# Redesigning a minibinder for a Fido domain-containing protein

The target is a Fido domain-containing protein from Polyangiaceae.

Target sequence: MNDDLRWAFVEVGDVLHLHETAIRDYGGKESSVPKAGCVEGSIGNAVTASMYVAEDGEPDLLVAVAYLLVYLAKNHCFVDGNKRVAWSALVRVLDANGIRIIATQKEAATLVNDVASGTVDARGVLNWLSAPNRITAAPGWADDA

Starting binder: MSSRSSSSGVTEELRERFEELLEQFREKGSKGLALQIKLIIYRLIDEDDPDLAHEFYEELAQVADENGNKRARSIVNSRPDSYERLFR

Here is the predicted structure of the unmutated complex.
Amino acid sequence: MNDDLRWAFVEVGDVLHLHETAIRDYGGKESSVPKAGCVEGSIGNAVTASMYVAEDGEPDLLVAVAYLLVYLAKNHCFVDGNKRVAWSALVRVLDANGIRIIATQKEAATLVNDVASGTVDARGVLNWLSAPNRITAAPGWADDA
Amino acid sequence: MSSRSSSSGVTEELRERFEELLEQFREKGSKGLALQIKLIIYRLIDEDDPDLAHEFYEELAQVADENGNKRARSIVNSRPDSYERLFR
């Protein structure tokens, strides 16, 4: 079933790398090991949630990445950097699939804070992405071949 | 039901964006263009305009069939009524 995904997503290693980069960029010297199974579960649950909108059992990328943001922002897989990792994962997945987000640091922080607090859910993430001038075309890594 | 006073500006903007993106998608057929159009379709569901969302979906699906780009076509397989049921 998961072998039939036709779009780029993230694996556990990608999330761990994004977390390491986020911690390094803030001058931190300490990376944390995530809670066992937490990153794997966040990714798997996002894909599973996306399958409820899919015809013929194919996952929906937009729903999957919106839930990925929600789960990474809320599940506390890491001691620190959870919100930054969640945002970075959203950006990474969309960029790899041909969409680049246009947002200030303040706009991005507001979205992720609202997701982490539960004020914005996955639907709200997708609404935020649909706003005027929020996204533009980018070359997708999976489409470059 | 008259929706002209409450949502017409948002819906008109989404229609204009859809038409521009669909024309680009007709020419190129890229995965990213299909995803941008799906964001509009899902936004219309959230704006309580499922009839227009379904109309846009059918246009997107027809253009995807014409393009022959299988990767872009598979992205279109998720239907707006399935999205609506998820969040109702």
């Amino acid at each position: 079933m998961n072998d039939d995904l036709r779009w780029a997503f993230v694996e556990v290693g990608d999330v761990l790398h994004l977390h390491e980069t986020a911690i390094r960029d803030y001058g931190g010297k300490e990376s944390s090991v995530p809670k066992a199974g937490c990153v794997e579960g966040s990714i798997g649950n996002a894909v599973t949630a996306s399958m409820y909108v899919a015809e013929d059992g194919e996952p929906d990328l937009l729903v999957a990445v919106a839930y990925l943001l929600v789960y990474l922002a809320k599940n506390h897989c890491f001691v620190d950097g959870n919100k930054r990792v969640a945002w970075s994962a959203l950006v990474r997945v969309l960029d790899a699939n041909g969409i680049r987000i246009i947002a200030t640091q303040k706009e991005a922080a507001t979205l992720v804070n609202d997701v982490a607090s539960g004020t914005v859910d996955a639907r709200g993430v997708l609404n935020w992405l649909s706003a005027p001038n929020r996204i533009t075309a980018a070359p997708g890594w999976a489409d470059d071949a | 039901m008259s929706s002209r006073s409450s949502s017409s500006g948002v819906t008109e903007e989404l229609r204009e964006r859809f038409e521009e993106l669909l024309e680009q998608f007709r020419e190129k057929g890229s995965k990213g263009l299909a995803l941008q159009i799906k964001l509009i379709i899902y936004r219309l569901i959230d704006e309580d305009d499922p009839d227009l969302a379904h109309e846009f979906y059918e246009e997107l699906a027809q253009v995807a069939d014409e393009n022959g780009n299988k990767r872009a076509r598979s992205i279109v397989n998720s239907r707006p009524d399935s999205y609506e049921r998820l969040f109702r």

All structures and binding effects described here are computed predictions, not laboratory measurements.

## Candidate 1

With p.Glu13Lys/p.Leu39Tyr, the binder is far inferior by the score to the starting design, which remains the parent sequence. Originally, binder Glu13 rests against target Pro132, while Leu39, on helix 2, nestles among target Leu62, Leu126 and Leu129. Tyrosine may be too bulky for that hydrophobic patch, but the candidate cannot be placed reliably, and neither mutation is tested alone.

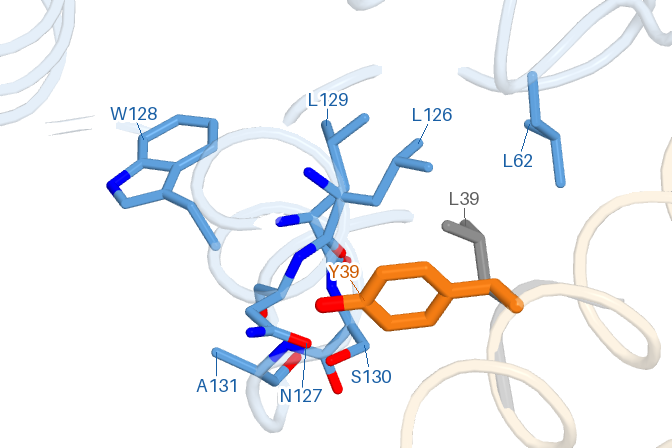
Binder p.Leu39Tyr overlaid on the parent pose near target Leu62, Leu126 and Leu129, with the old side chain gray, the new one orange and target residues blue. The close-ups each come from a single predicted structure, whose polar contacts are dashed; the description keeps to bonds found in a majority of the models.

## Candidate 2

The pair p.Lys31Tyr/p.Tyr83Thr is far inferior by the score. Binder position 31 trades its salt bridge with target Asp143 for a backbone hydrogen bond, plus packing against target Asn97 and Ile99. On helix 5, the short Thr83 gives up tyrosine's contacts with target Val63 and Leu126. Either loss could contribute.

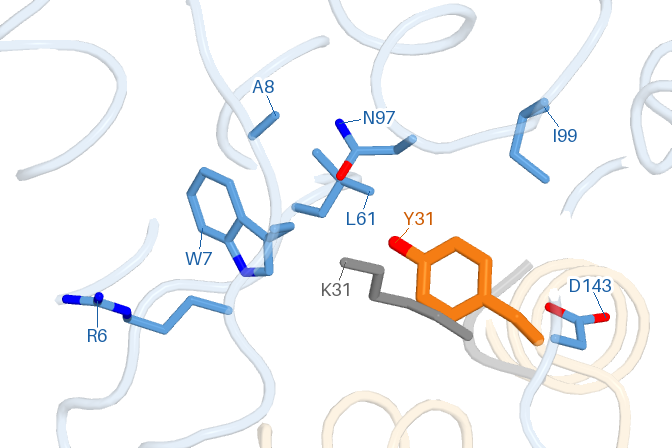
Binder p.Lys31Tyr beside target Asn97, Ile99 and Asp143.

## Candidate 3

Combining p.Leu39Glu/p.Ser82Leu gives a far inferior score and no dependable binding geometry. Glutamate would bring a charge among the target's leucines, where shedding its water is probably costly. Binder Ser82, which touches target Val53 in the parent sequence, also grows considerably.

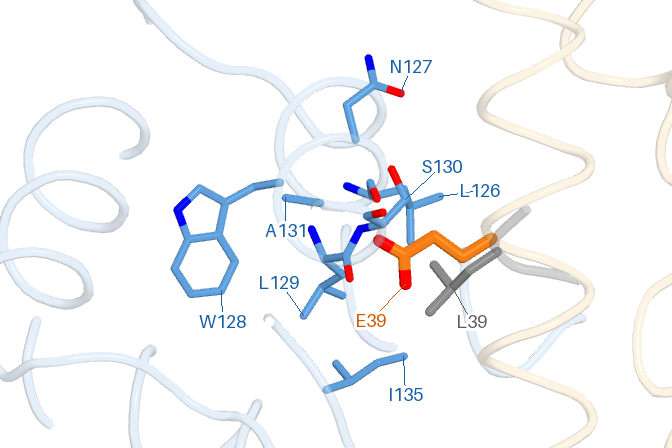
Binder p.Leu39Glu overlaid on the parent pose near target Leu126, Leu129 and Ile135.

## Candidate 4

The score rates p.Lys31Thr/p.Leu39Trp/p.Tyr83Phe far inferior to the parent sequence. Binder position 31 loses the charge that pairs with target Asp143, position 83 loses its hydroxyl, and position 39 presents a large double ring to the target's leucine patch. Crowding is plausible, though the modelled complex is too uncertain to show it.

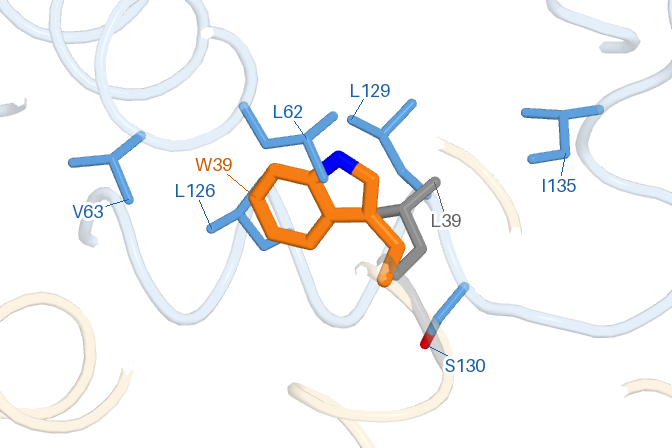
Binder p.Leu39Trp overlaid on the parent pose near target Leu62, Leu126 and Leu129.

## Candidate 5

Two methionines, p.Arg17Met/p.Arg79Met, leave the design far inferior by the score. Binder Met17 gains a contact with target Pro132, but loop residue 79 loses its salt bridge to target Glu55, and neighboring binder Ser78 lets go of target Asp60. The new packing apparently cannot repay the polar contacts lost along this acidic loop.

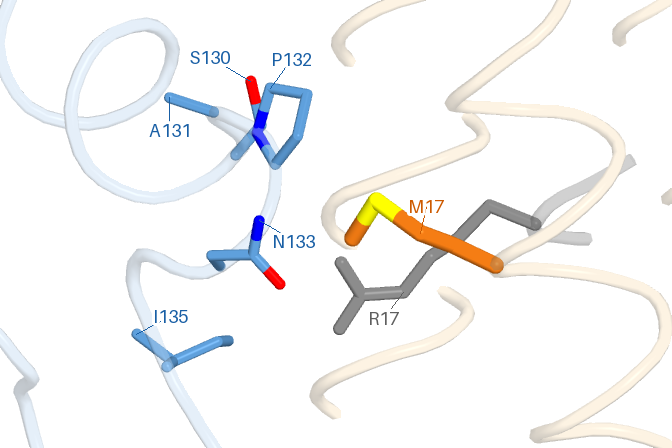
Binder p.Arg17Met near target Ser130, Pro132 and Ile135.

## Candidate 6

By the score, p.Lys38Arg/p.Tyr83Arg is far inferior. Binder Arg38 preserves the salt bridge to target Asp60, whereas Arg83 finds no lasting partner in place of target Val63 and Leu126. Binder Phe87 also parts from target Tyr67 and Ala122, suggesting a wider disturbance of helix 5.

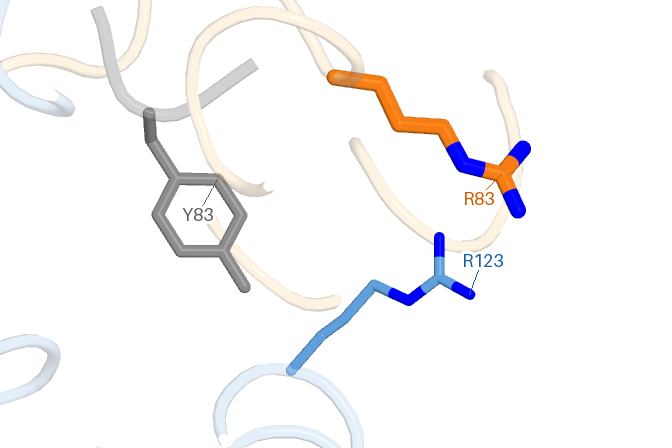
Binder p.Tyr83Arg near target Arg123, with the parent overlaid on the candidate's pose.

## Candidate 7

The combination p.Lys38Tyr/p.Ser74Lys/p.Ser82Leu proves far inferior by the score. Tyrosine cannot reproduce binder Lys38's salt bridge to target Asp60, and longer side chains replace serines near target Arg6, Glu58 and Val53. Without a trustworthy pose, the cause stays open.

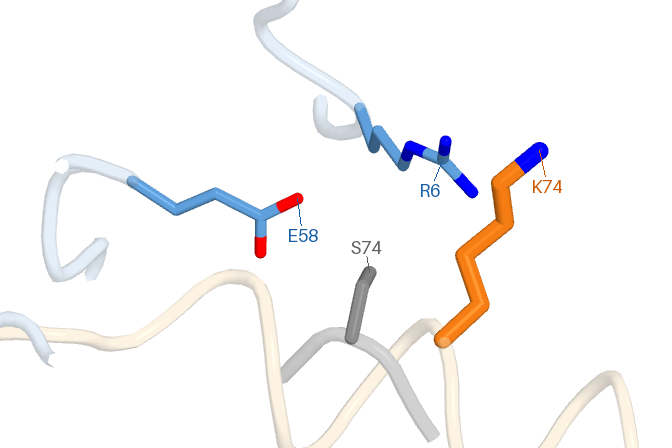
Binder p.Ser74Lys overlaid on the parent pose beside target Arg6 and Glu58.

## Candidate 8

With p.Ser6Glu/p.Gly32Pro/p.Arg71Lys, the design is superior by the score and becomes the parent sequence. Binder Gly32 only grazes the target, but proline's ring supplies nonpolar surface against target Gly98, Ile99 and Trp141. On helix 4, binder Lys71 forms a salt bridge with target Asp144, while binder Glu6 makes no steady contact. Proline and lysine are plausible contributors, though their effects cannot be separated.

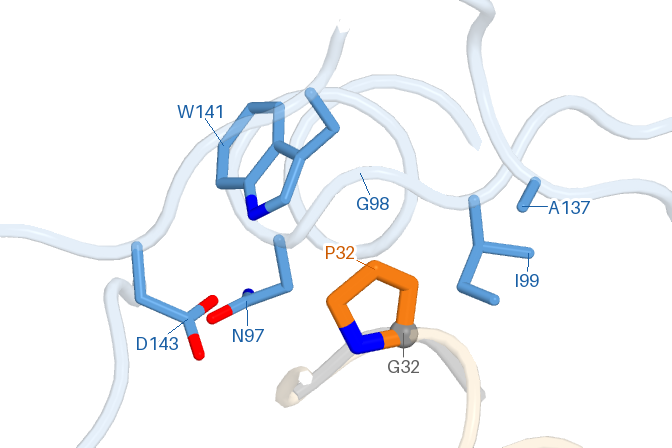
Binder p.Gly32Pro beside target Gly98, Ile99 and Trp141.

## Candidate 9

The score is essentially unchanged by p.Glu13Asp/p.Tyr83Thr, and neither mutation is kept. Binder positions 13 and 83 lose touch with target Pro132 and Leu126, respectively. However, binder Tyr42 now lies against target Val63 and Leu126, perhaps compensating. Tyr83 is thus dispensable here, which cautions against blaming threonine alone for candidate 2.

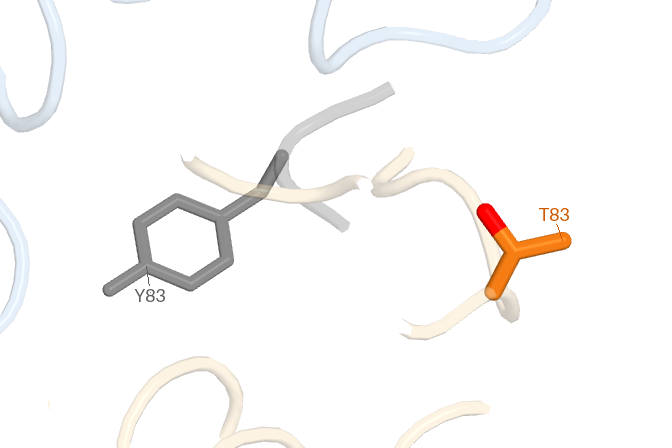
Binder p.Tyr83Thr, with the parent overlaid on the candidate's pose and no target residue near enough to draw.

## Candidate 10

The pair p.Arg17Gln/p.Gln36Ile scores about level with the parent sequence, which stays. Binder Ile36 retains contact with target Ile99 and Ile135 and extends along the strand to Thr136 and Ala137. Meanwhile, binder position 17 loses a hydrogen bond to the backbone of target Ser130. These changes may cancel, or both may matter little.

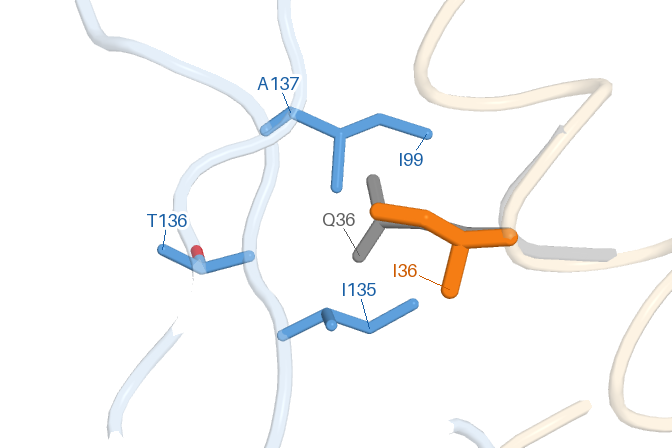
Binder p.Gln36Ile beside target Ile99, Ile135, Thr136 and Ala137.

## Candidate 11

Introducing p.Leu39Ile/p.Ala61Leu yields a superior score, and both mutations enter the parent sequence. Binder Ile39 keeps leucine's size and hydrophobicity but branches closer to the backbone. It still touches target Leu62, Leu129 and Ile135, exchanging Leu126 for Ser130.

The binder shifts, and its Tyr42 meets target Leu126 and hydrogen-bonds to the backbone of target Arg123 instead of to Asp60. A better fit around position 39 is a reasonable inference. Binder Leu61, on helix 3, has no steady target contact but could help indirectly.

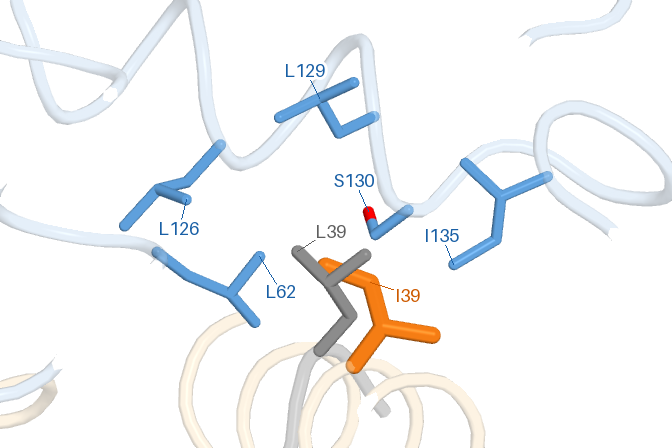
Binder p.Leu39Ile among target Leu62, Leu126, Leu129, Ser130 and Ile135.

## Candidate 12

Against the new parent sequence, p.Ile39Lys/p.Phe87Leu is far inferior by the score. No convincing complex emerges. Lysine would put a charge into the hydrophobic patch, echoing the earlier glutamate with the opposite sign. The binder also loses the aromatic ring that lies against target Arg123.

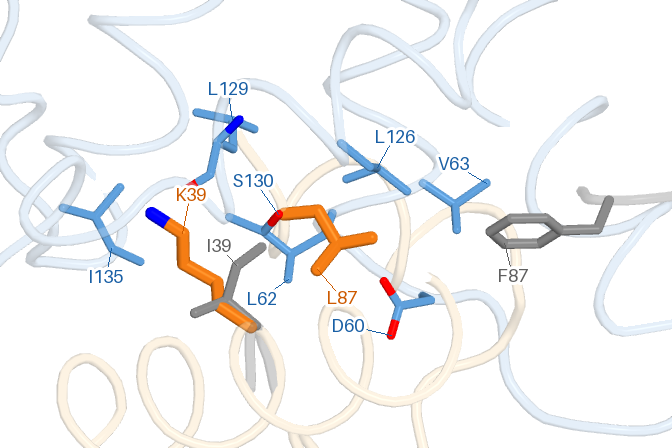
Binder p.Ile39Lys/p.Phe87Leu overlaid on the parent pose, with target Leu62, Val63, Leu126 and Leu129.

## Candidate 13

For p.Ile39Asn/p.Lys71Tyr/p.Ser78Met, the score is far inferior. In a shifted pose, binder Asn39 hydrogen-bonds to the backbone of target Leu129 but leaves Leu62. Binder position 71 moves from target Asp143 and Asp144 to Leu5 and Arg6, and binder Met78 lacks serine's hydrogen bond to target Asp60. The new contacts seem poor substitutes for the old.

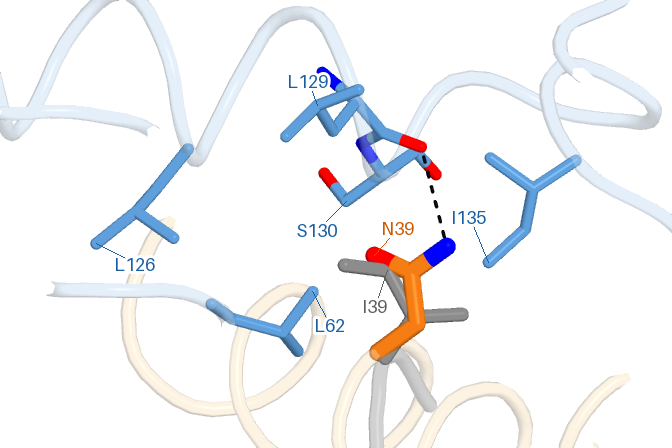
Binder p.Ile39Asn near target Leu62, Leu129, Ser130 and Ile135.

## Candidate 14

The mutations p.Asn77Ala/p.Arg85Gln make little difference to the score and are not carried forward. Binder Ala77 still touches target Glu58. Binder Gln85 stays against target Val53 and replaces the salt bridge to Glu55 with a hydrogen bond, so a neutral polar partner appears sufficient there.

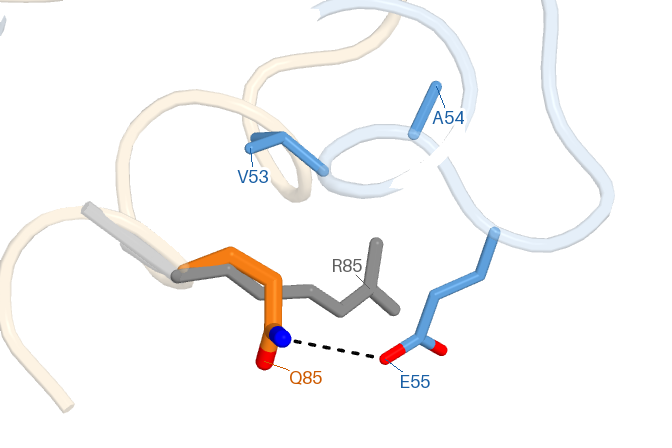
Binder p.Arg85Gln beside target Val53, Ala54 and Glu55.

## Candidate 15

A binder carrying p.Ser74Met/p.Arg85Asn is inferior by the score. Its Met74 keeps contact with target Arg6 but loses serine's hydrogen bond to the backbone of Trp7, and the pose shifts. Binder Asn85 holds neither target Val53 nor Glu55. Since the longer glutamate keeps both, reach may matter more than charge.

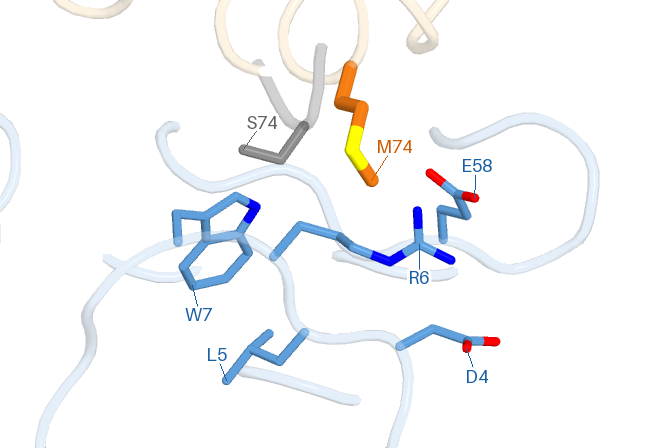
Binder p.Ser74Met near target Arg6, Trp7 and Glu58.

## Candidate 16

The triple p.Leu35Asn/p.Ser78Asp/p.Phe87Arg comes out far inferior by the score. Its placement is unresolved, but chemistry suggests several problems. Polar Asn35 replaces a binder leucine nestled against target Leu61, Leu62 and Ile99. Binder Asp78 and Arg87 would each face a like charge, target Asp60 and Arg123 respectively.

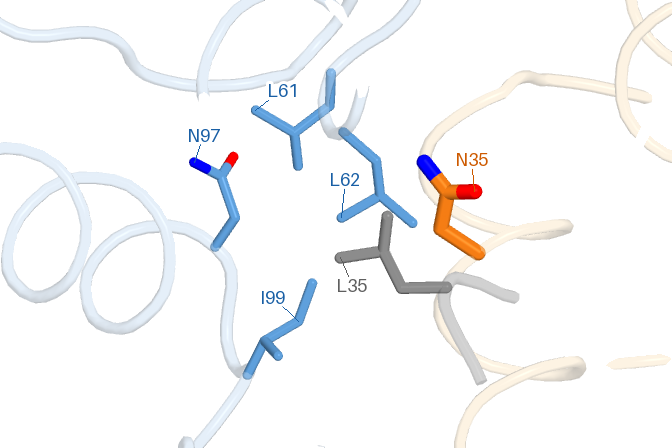
Binder p.Leu35Asn with target Leu61, Leu62, Asn97 and Ile99.

## Candidate 17

Judged by the score, p.Lys31Phe/p.Lys38Arg/p.Tyr83Pro is far inferior. Binder Phe31 gains packing against target Trp7, Leu61 and Asn97, and binder Arg38 keeps the salt bridge to target Asp60. Binder Pro83, however, loses tyrosine's contacts with target Asp60 and Val63, and the pose moves. Proline lacks a backbone amide hydrogen and may distort helix 5.

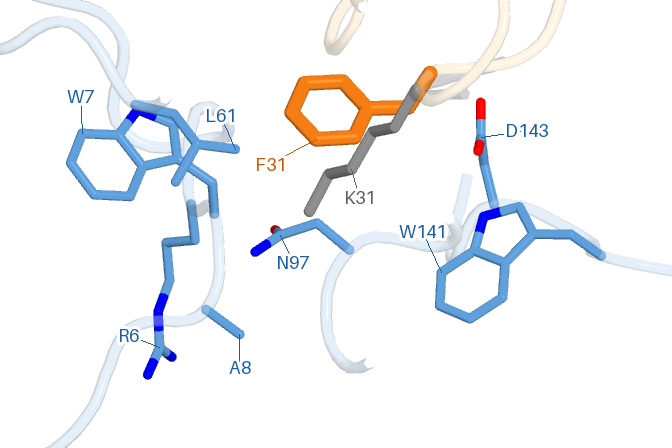
Binder p.Lys31Phe beside target Trp7, Leu61, Asn97 and Asp143.

## What this target wants from a binder

The best design is candidate 11, far superior to the start by the score, carrying p.Ser6Glu/p.Gly32Pro/p.Leu39Ile/p.Ala61Leu/p.Arg71Lys.

Final binder: MSSRSESSGVTEELRERFEELLEQFREKGSKPLALQIKIIIYRLIDEDDPDLAHEFYEELLQVADENGNKKARSIVNSRPDSYERLFR

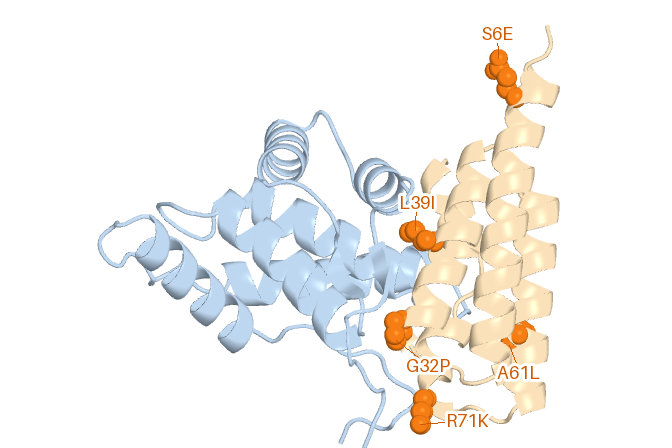
The final complex, with the target pale blue, the binder pale orange and side chains that differ from the start as orange spheres.

The predictions favor a compact hydrophobic face on binder helix 2: Pro32 against target Ile99 and Trp141, Leu35 against target Leu61 and Leu62, and Ile39 against target Leu62, Leu129 and Ile135, with binder Tyr42 alongside. Every candidate with an aromatic, charged or polar residue at position 39 fares far worse, though always with other mutations present.

Around that face, they favor partners for the target's acidic loops: binder Lys38 and Ser78 for target Asp60, binder Lys71 near target Asp143 and Asp144, and arginine or glutamine at binder position 85 for target Glu55. Serine at binder position 74 suits the target backbone at Trp7.

Combinations that remove these polar contacts, place an aromatic ring at binder position 31, or put arginine or proline at 83 are generally predicted to bind less well, even when they gain contacts elsewhere.